# A nanobody against the threonine-rich strands of an endoglucanase

W98 is the most distinctive residue of this site: a broad aromatic side chain on a β-strand of the target, with F96 on the same strand and Y36 also part of the surface. Around them the site is mostly small and polar. Threonines recur at T24, T34, T35, T37 and T78, glycines lie at G39, G76 and G77, and D75 supplies the only charge. A binder here has to satisfy two kinds of surface, one aromatic and one lined with hydroxyls and exposed backbone.

The target is an endoglucanase from Mortierellaceae, a member of a class of enzymes that cut cellulose chains internally. The sequence may be one domain of the full protein.

Target sequence: MGTFDSTPPGAPLCKHPGASTKATRVMAGKSLATTYTIGAKHGGGHCQWAISYDQGKTSVVIHTLIRECLRGATDGGTFSIPVPIPKGLPNGKATFMWIWNNAIGNRELYCNCAEIEIVGGSNVKKYTGVAPLIANYGPGSVKIPEFATNALPDGSEAFKKRKNITITKP

The binder is a nanobody, a single antibody domain that reaches its target mainly through three loops, CDR1, CDR2 and CDR3. Residues are numbered sequentially along each chain as shown.

Starting binder sequence: QVQLQESGGGLVQAGGSLRLSCAASGSLVSKNAVTWYRQAPGKQREWVATMFASGRIKYASSVEGRFTLSRDNAKNTVYLQMNSLKPEDTAVYYCNLNYAFRAYWGQGTQVTVSS

Modelled complex:
């Protein structure tokens, strides 16, 4: 599900609807095709996909696109991105998070979430990676500057400084 | 499960009007973008218009000024009011909703505009 408006500073990252829906089954070790409806692609930018087993309290990045996120999207229409799902992820219910910092326009963070059920993954309950970069998300957050196609600086150095995290499936 | 149902298609003379409806399951209309597409025989599916959860609307240039989106959140329905219809508007009209990073489509409703 694409984002409509940026996530305001201090607002929850997951703007999950209150409606009850069945979690999508997702095969670890395969790519998940994800679809988005985008109001304005803002030159694309940087995207992170993350997994949480504690309703978003902690999360680990599973895929990152620098500069190339939404590059081919058409404003108002639907766009698809394949997201590799690591084989080592714990099986079971998880929150799948998409986090986007736009290239052009206001310095914003977009986030959306969905519930998934991971199958074909690991019986181990822990997974280690980097925590998501939370940028352009109010006072004190990391700032990603506006950047044109192929221009620097683009704020990408901040993604190299993401902290290690181990998340645990309860 | 996400279910979408289009209705309101039919035969109309050029210059006429039709109102299409896209009813979605649950409370999905108020919280998700709903998009109309159309497909004429032998042509690729064409984006028509999108109603975003915020209430913002975007139209394809070919329909702007003639088509109007609205919604009724209590009925979980998006409406496409089509005025000043032209034979070029003849197509099967589909509604689409992307939820949980997956695309859902209705079965479509036929619109035929005669000269």

Every structure and every binding effect described here was computed, not measured. For the starting design, the model could not settle on how the nanobody sits against the target, so its contacts could not be read with confidence. Each variant below was compared with the working design, meaning the best one so far.

## A33I with F101D

This variant put a larger aliphatic side chain at A33 in CDR1 and replaced the aromatic F101 in CDR3 with a negatively charged aspartate. The pair was disfavored by the calculation, and the starting design stayed in place.

Neither the old nor the new residues had a reliably predicted position at the interface. F101D exchanged a large apolar ring for a small charged group, a drastic change, but no contacts were available to show which mutation caused the predicted loss.

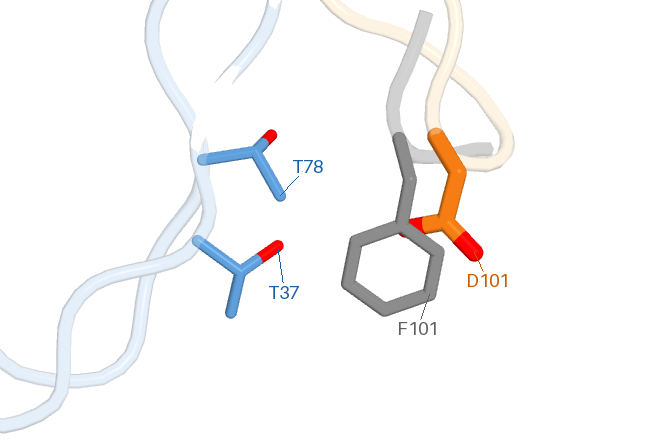
F101D in close-up, with the old side chain gray, the new one orange and target residues T37 and T78 blue; the old binder is laid onto the new pose. The close-ups each come from a single predicted structure, whose polar contacts are dashed; the description keeps to bonds found in a majority of the models.

## N32K with K58Y

Here N32 in CDR1 became a positively charged lysine, while K58 in CDR2 gave up its positive charge for a tyrosine ring. The calculation ranked the variant lower, a predicted loss, and neither mutation was kept.

The binding arrangement remained uncertain before and after, so contacts could not explain the result. Nor could this pair show which of the two positions mattered.

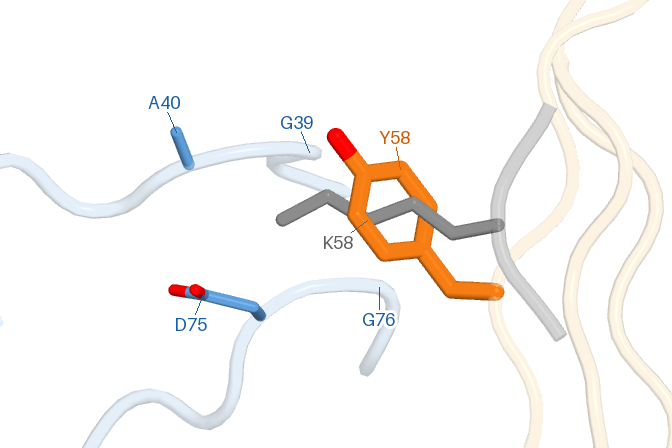
K58Y in close-up, with target residues G39, A40, D75 and G76.

## Y99L with F101M

Both mutations fell in CDR3 and removed aromatic rings: Y99 became leucine, losing its hydroxyl as well, and F101 became the flexible, apolar methionine. The result was again a predicted loss, and the working design did not change.

Without a dependable placement, the effect could not be traced to particular contacts. Methionine preserved the apolar character of position 101 but not its aromaticity; whether that mattered could not be separated from the change at Y99.

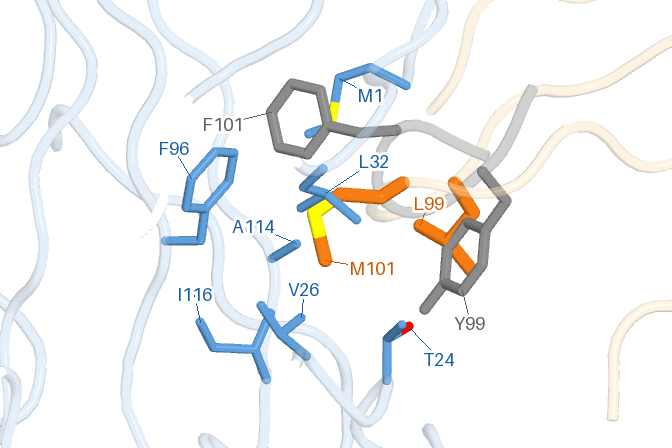
F101M and Y99L in close-up, with target residues M1, T24, V26, L32, F96, A114 and I116.

## K58Y alone

This variant carried only the CDR2 mutation from lysine to tyrosine. It too was disfavored by the calculation, so K58 remained.

With no partner mutation, the predicted loss belonged to K58Y itself. The contacts of both side chains were still unresolved, leaving the reason open.

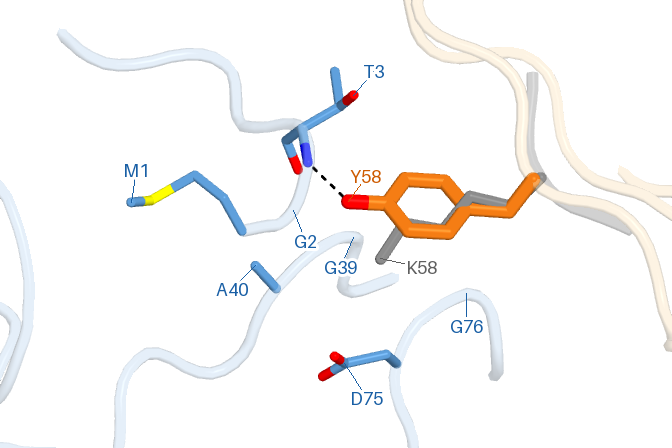
K58Y in close-up, with target residues M1, G2, T3, G39, A40, D75 and G76.

## I57E with N96L

I57 in CDR2 became a charged glutamate, and N96, at the start of CDR3, became an apolar leucine. The calculation strongly favored this variant, a large predicted gain, and both mutations were carried forward.

L96 now packed against the target's T78, whereas E57 made no lasting contact with the target. The packing may have contributed to the gain, since leucine offers an apolar surface that asparagine lacks. Still, the two mutations arrived together, and this comparison could not divide the credit.

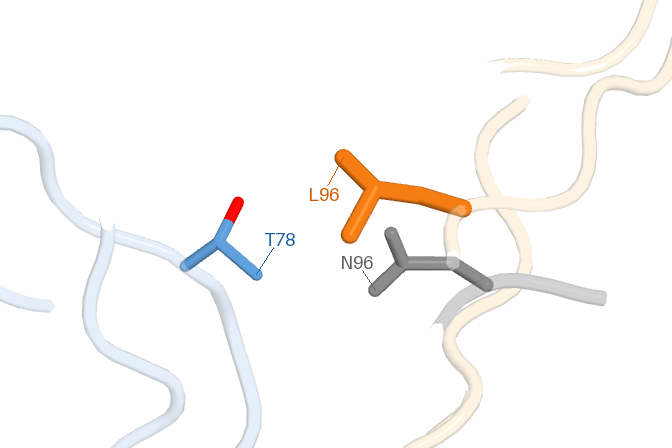
N96L in close-up, with target residue T78.

## T35L

At T35 in CDR1, a small polar side chain was replaced by a larger apolar one. The mutation was favored by the calculation, and L35 joined the working design.

T35 had made only slight contact with the target's T37 and T78. L35 packed against both and against G77 as well. The extra apolar surface probably accounts for much of the predicted gain. Elsewhere, the binder's Y99 gained a hydrogen bond to the target's T21.

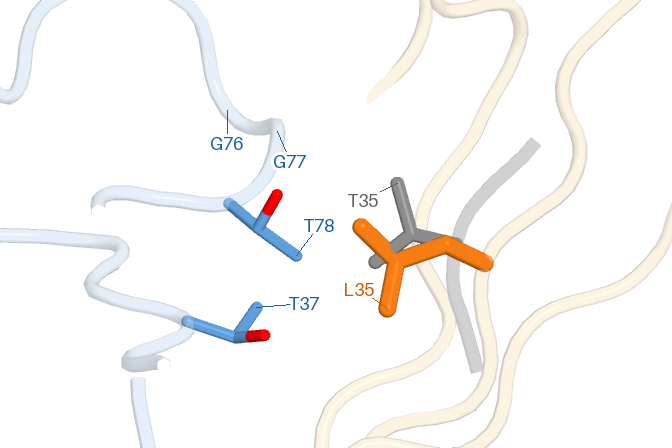
T35L in close-up, with target residues T37, G76, G77 and T78.

## N98Y

N98 in CDR3 was changed from a compact amide to a bulky aromatic residue. A large predicted loss followed, and N98 was retained.

In the working design, N98 hydrogen-bonded to the backbone of the target's T35 and T37 and to T37 itself, while packing along T35, Y36 and T37. With Y98, the model no longer gave a reliable binding arrangement. Tyrosine has no amide and is much larger, so it probably could not replace that network in the same space.

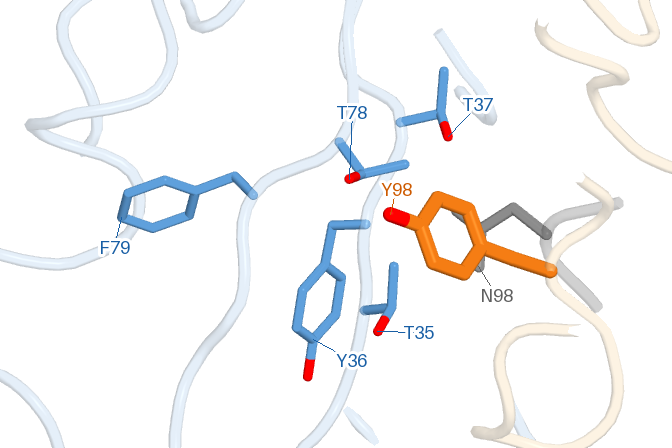
N98Y in close-up, with the variant laid onto the earlier design's pose and target residues T35, Y36, T37, T78 and F79.

## Y99L alone

Y99 in CDR3 became leucine, this time as a single mutation and with the working design's contacts resolved. The calculation strongly disfavored it, and Y99 stayed.

Y99 had packed on the target's T21 and hydrogen-bonded to it. L99 had only a marginal contact with G56, in a different overall placement of the binder. Leucine cannot form the side-chain hydrogen bond, which is a likely part of the predicted loss.

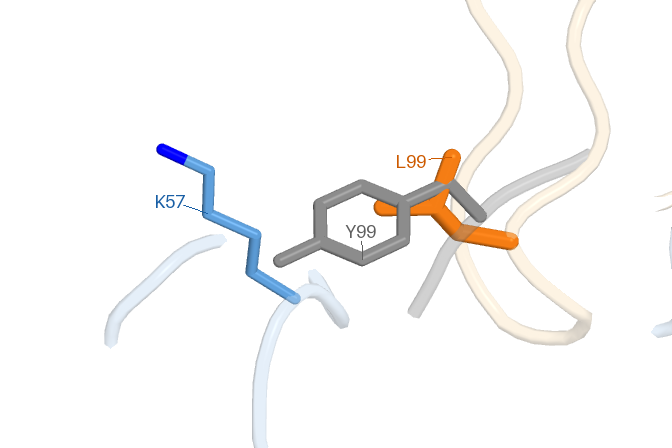
Y99L in close-up, with the old binder laid onto the new pose and target residue K57.

## L35T with A103S

One mutation returned position 35 in CDR1 to threonine; the other added a hydroxyl at A103 in CDR3. Together they brought a large predicted loss and were dropped.

L35's packing on T37, G77 and T78 shrank to a slight contact between T35 and the target's T37 and G76. S103 gained hydrogen bonds to the target's T35, one from its own backbone, where A103 had packed on that residue. F52 also packed on G76. These gains did not offset the loss, to which the smaller, more polar T35 probably contributed, though S103's share is unknown.

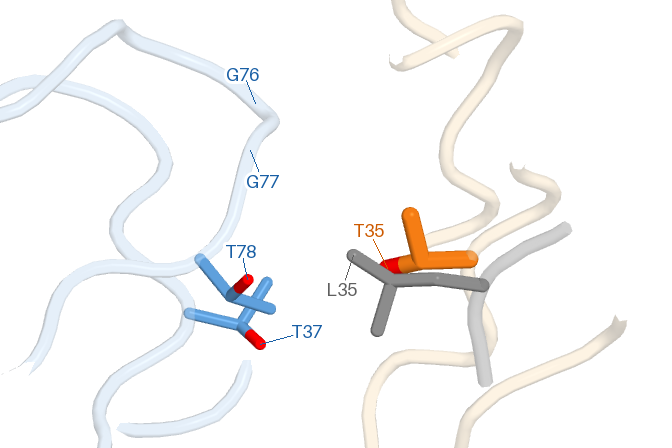
L35T in close-up, with target residues T37, G76, G77 and T78.

## A33N with N98H

This variant placed a polar asparagine at A33 in CDR1 and a histidine ring at N98 in CDR3. It was strongly disfavored by the calculation, leaving both original residues in the working design.

N33 kept the packing on the target's T37 and added a hydrogen bond to T3. H98 still packed on T35, Y36 and T37, reached T78, and kept its hydrogen bonds to T37 and its backbone. What it lost was the bond to the backbone of T35. That missing bond may have hurt, but the paired mutation prevents a firm assignment.

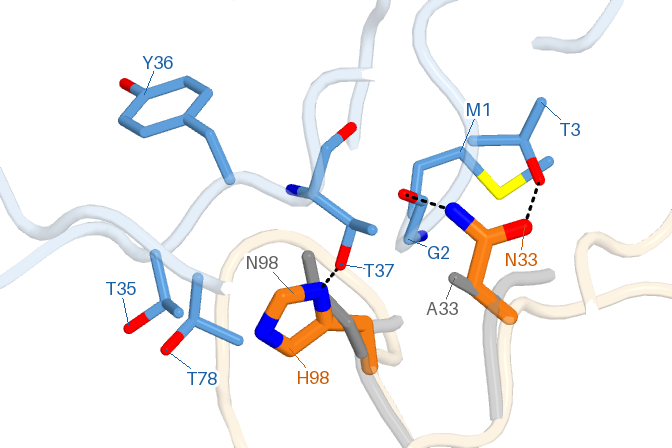
N98H and A33N in close-up, with target residues M1, G2, T3, T35, Y36, T37 and T78.

## Y99P

Y99 in CDR3 was replaced by proline, which has neither an aromatic ring nor a hydroxyl. This was another large predicted loss, and the working design kept its tyrosine.

The hydrogen bond and packing between Y99 and the target's T21 gave way to an arrangement the model could not place reliably. Since proline cannot make that side-chain hydrogen bond, its absence is a plausible contributor.

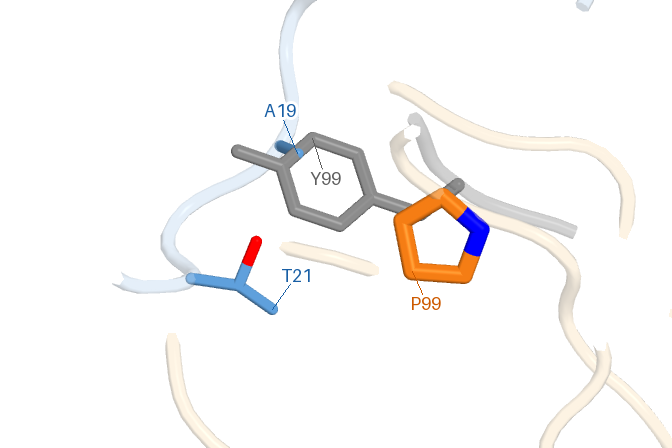
Y99P in close-up, with target residues A19 and T21.

## A33G with T50Y

A33 in CDR1 was reduced to glycine, while T50 in CDR2 grew into tyrosine. The calculation strongly disfavored the pair, and neither mutation was adopted.

G33 lost A33's packing on the target's T37. T50 had hydrogen-bonded to the backbone of G76; Y50 instead bonded to T37 and its backbone and packed on T37, I38 and G39. The binder shifted, and S54 gained hydrogen bonds to D5. Y37 exchanged a bond to the backbone of T78 for one to the backbone of G76, and L35 lost its packing on G77 and T78. The bulk of Y50 may have driven the shift, but A33G could also have played a part.

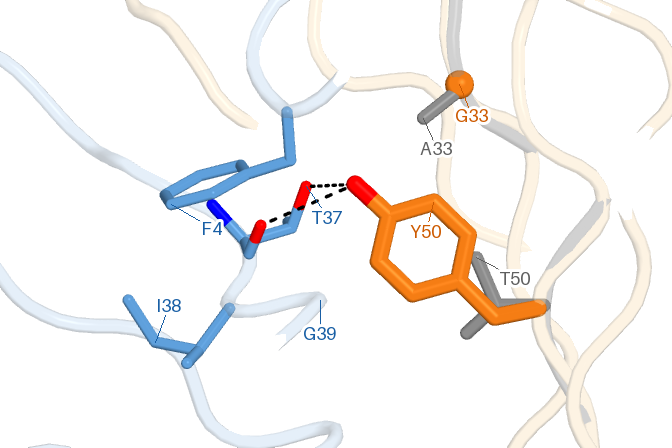
T50Y and A33G in close-up, with the old binder laid onto the new pose and target residues F4, T37, I38 and G39.

## L96N

This single mutation returned position 96 in CDR3 to asparagine, leaving E57 in place. It produced a large predicted loss, so L96 was kept.

N96 hydrogen-bonded to the target's T78 where L96 had packed. N98 also gained a bond to T78, and F52 packed on G76. Against this, L35 lost its packing on T78, and W47 lost both its hydrogen bond to the backbone of G76 and its packing on G77. The apolar leucine seems to suit this spot better than a polar amide. In this background, L96 mattered in its own right; the effect of E57 remained unisolated.

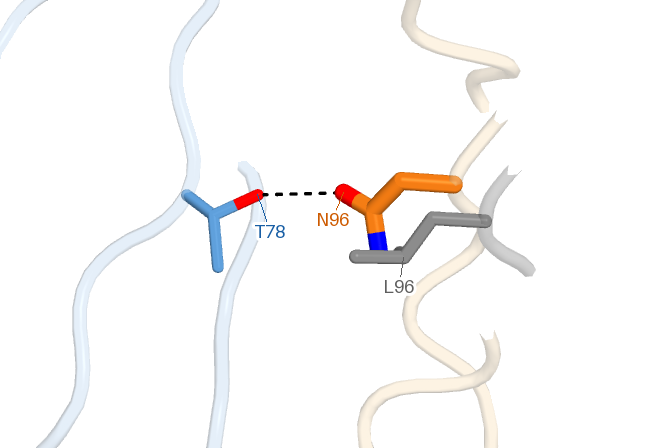
L96N in close-up, with target residue T78.

## L35H with R102K

L35 in CDR1 became a polar histidine ring, and R102 in CDR3 became lysine, preserving the positive charge. The variant was strongly disfavored by the calculation and was set aside.

L35 had packed on the target's T37, G77 and T78, and R102 on T24. Neither replacement had a dependable predicted position. Losing the apolar leucine is a reasonable suspect, but the result does not isolate it from R102K.

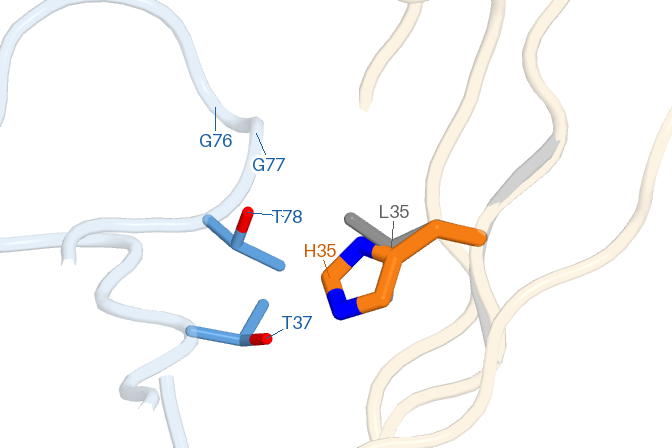
L35H in close-up, with the variant laid onto the earlier design's pose and target residues T37, G76, G77 and T78.

## R102L with Y104F

In CDR3, R102 lost its charge and became leucine, while Y104 lost its hydroxyl and became phenylalanine. The calculation favored the pair, and both mutations entered the working design.

L102 maintained the packing on the target's T24 that R102 had provided. Y104's slight contact with T24 disappeared in F104. An uncharged side chain may suit packing on T24 better, but the contacts changed little, and the predicted gain cannot be assigned to either mutation alone.

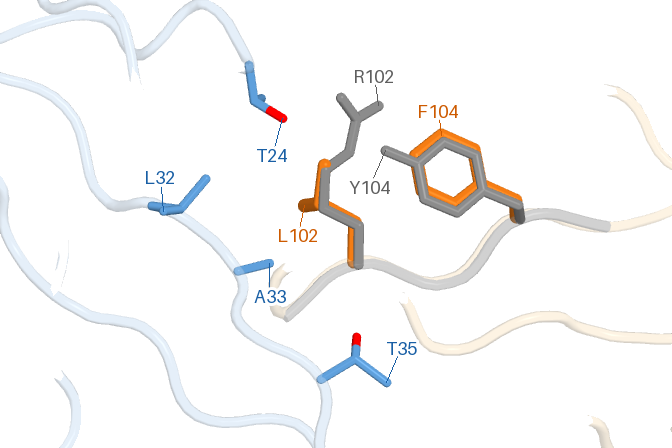
R102L and Y104F in close-up, with target residues T24, L32, A33 and T35.

## L96Y

L96 in CDR3 became tyrosine, a larger aromatic residue with a hydroxyl. A large predicted loss resulted, and leucine remained at this position.

Y96 still packed on the target's T78, so that contact alone did not explain the outcome. Nearby, A103 lost its packing on T35. Tyrosine's greater size may have disturbed the fit around position 96.

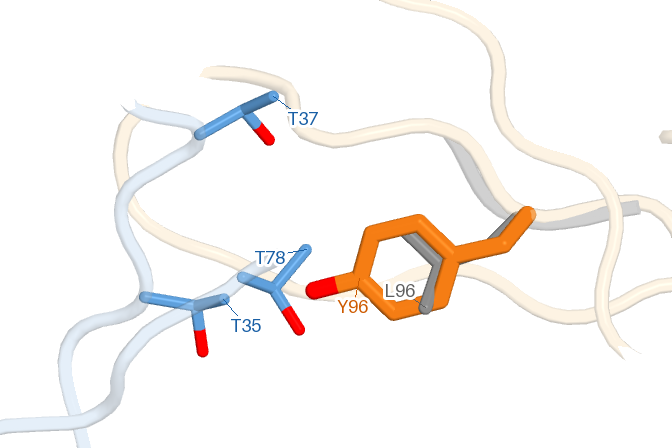
L96Y in close-up, with target residues T35, T37 and T78.

## The final design

The best design overall combined T35L, I57E, N96L, R102L and Y104F. It was strongly favored over the starting binder, and its predicted interface was well defined.

Final binder sequence: QVQLQESGGGLVQAGGSLRLSCAASGSLVSKNAVLWYRQAPGKQREWVATMFASGREKYASSVEGRFTLSRDNAKNTVYLQMNSLKPEDTAVYYCLLNYAFLAFWGQGTQVTVSS

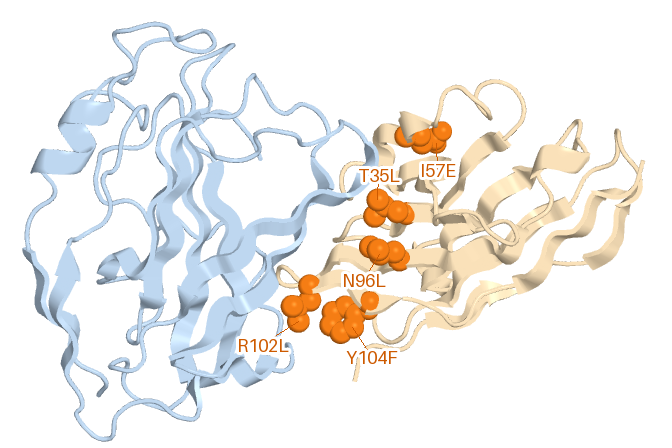
The whole final complex, with the target pale blue, the binder pale orange and side chains that differ from the start shown as orange spheres.

## What this target wants from a binder

The predictions favor apolar side chains of moderate size at positions 35 and 96. L35 covered T37, G77 and T78, and L96 packed on T78. Threonine at 35 and asparagine or tyrosine at 96 were disfavored; histidine at 35 was tested only alongside R102K.

Positions 98 and 99 called for more specific chemistry. N98 joined the backbone of T35 and T37, and tyrosine was a poor substitute; the case against histidine is less certain because A33N accompanied it. Y99 combined packing with a hydrogen bond to T21, which neither leucine nor proline reproduced.

F101 answered the aromatic part of the site, packing on T34, Y36, F96, W98, N112, C113 and A114, with a backbone-to-backbone hydrogen bond to T35. Keeping this large apolar ring is sensible, although aspartate and methionine were tested only with other mutations and before the binding arrangement was clear.

At the edges, K58 packed on D75 and G76, where its positive charge may suit the aspartate; tyrosine was disfavored there. Small residues at 33 and 50 fit the final interface, but their replacements were never isolated. L102 packed on T24 without a charge, though its benefit remains tied to Y104F. E57 had no clear contact to explain a contribution.

The predictions therefore favor apolar packing over the threonines and glycines, an amide at 98 and a tyrosine at 99. They advise against trading those features for bulk or polarity merely because a new contact appears: several variants gained hydrogen bonds and still suffered large predicted losses.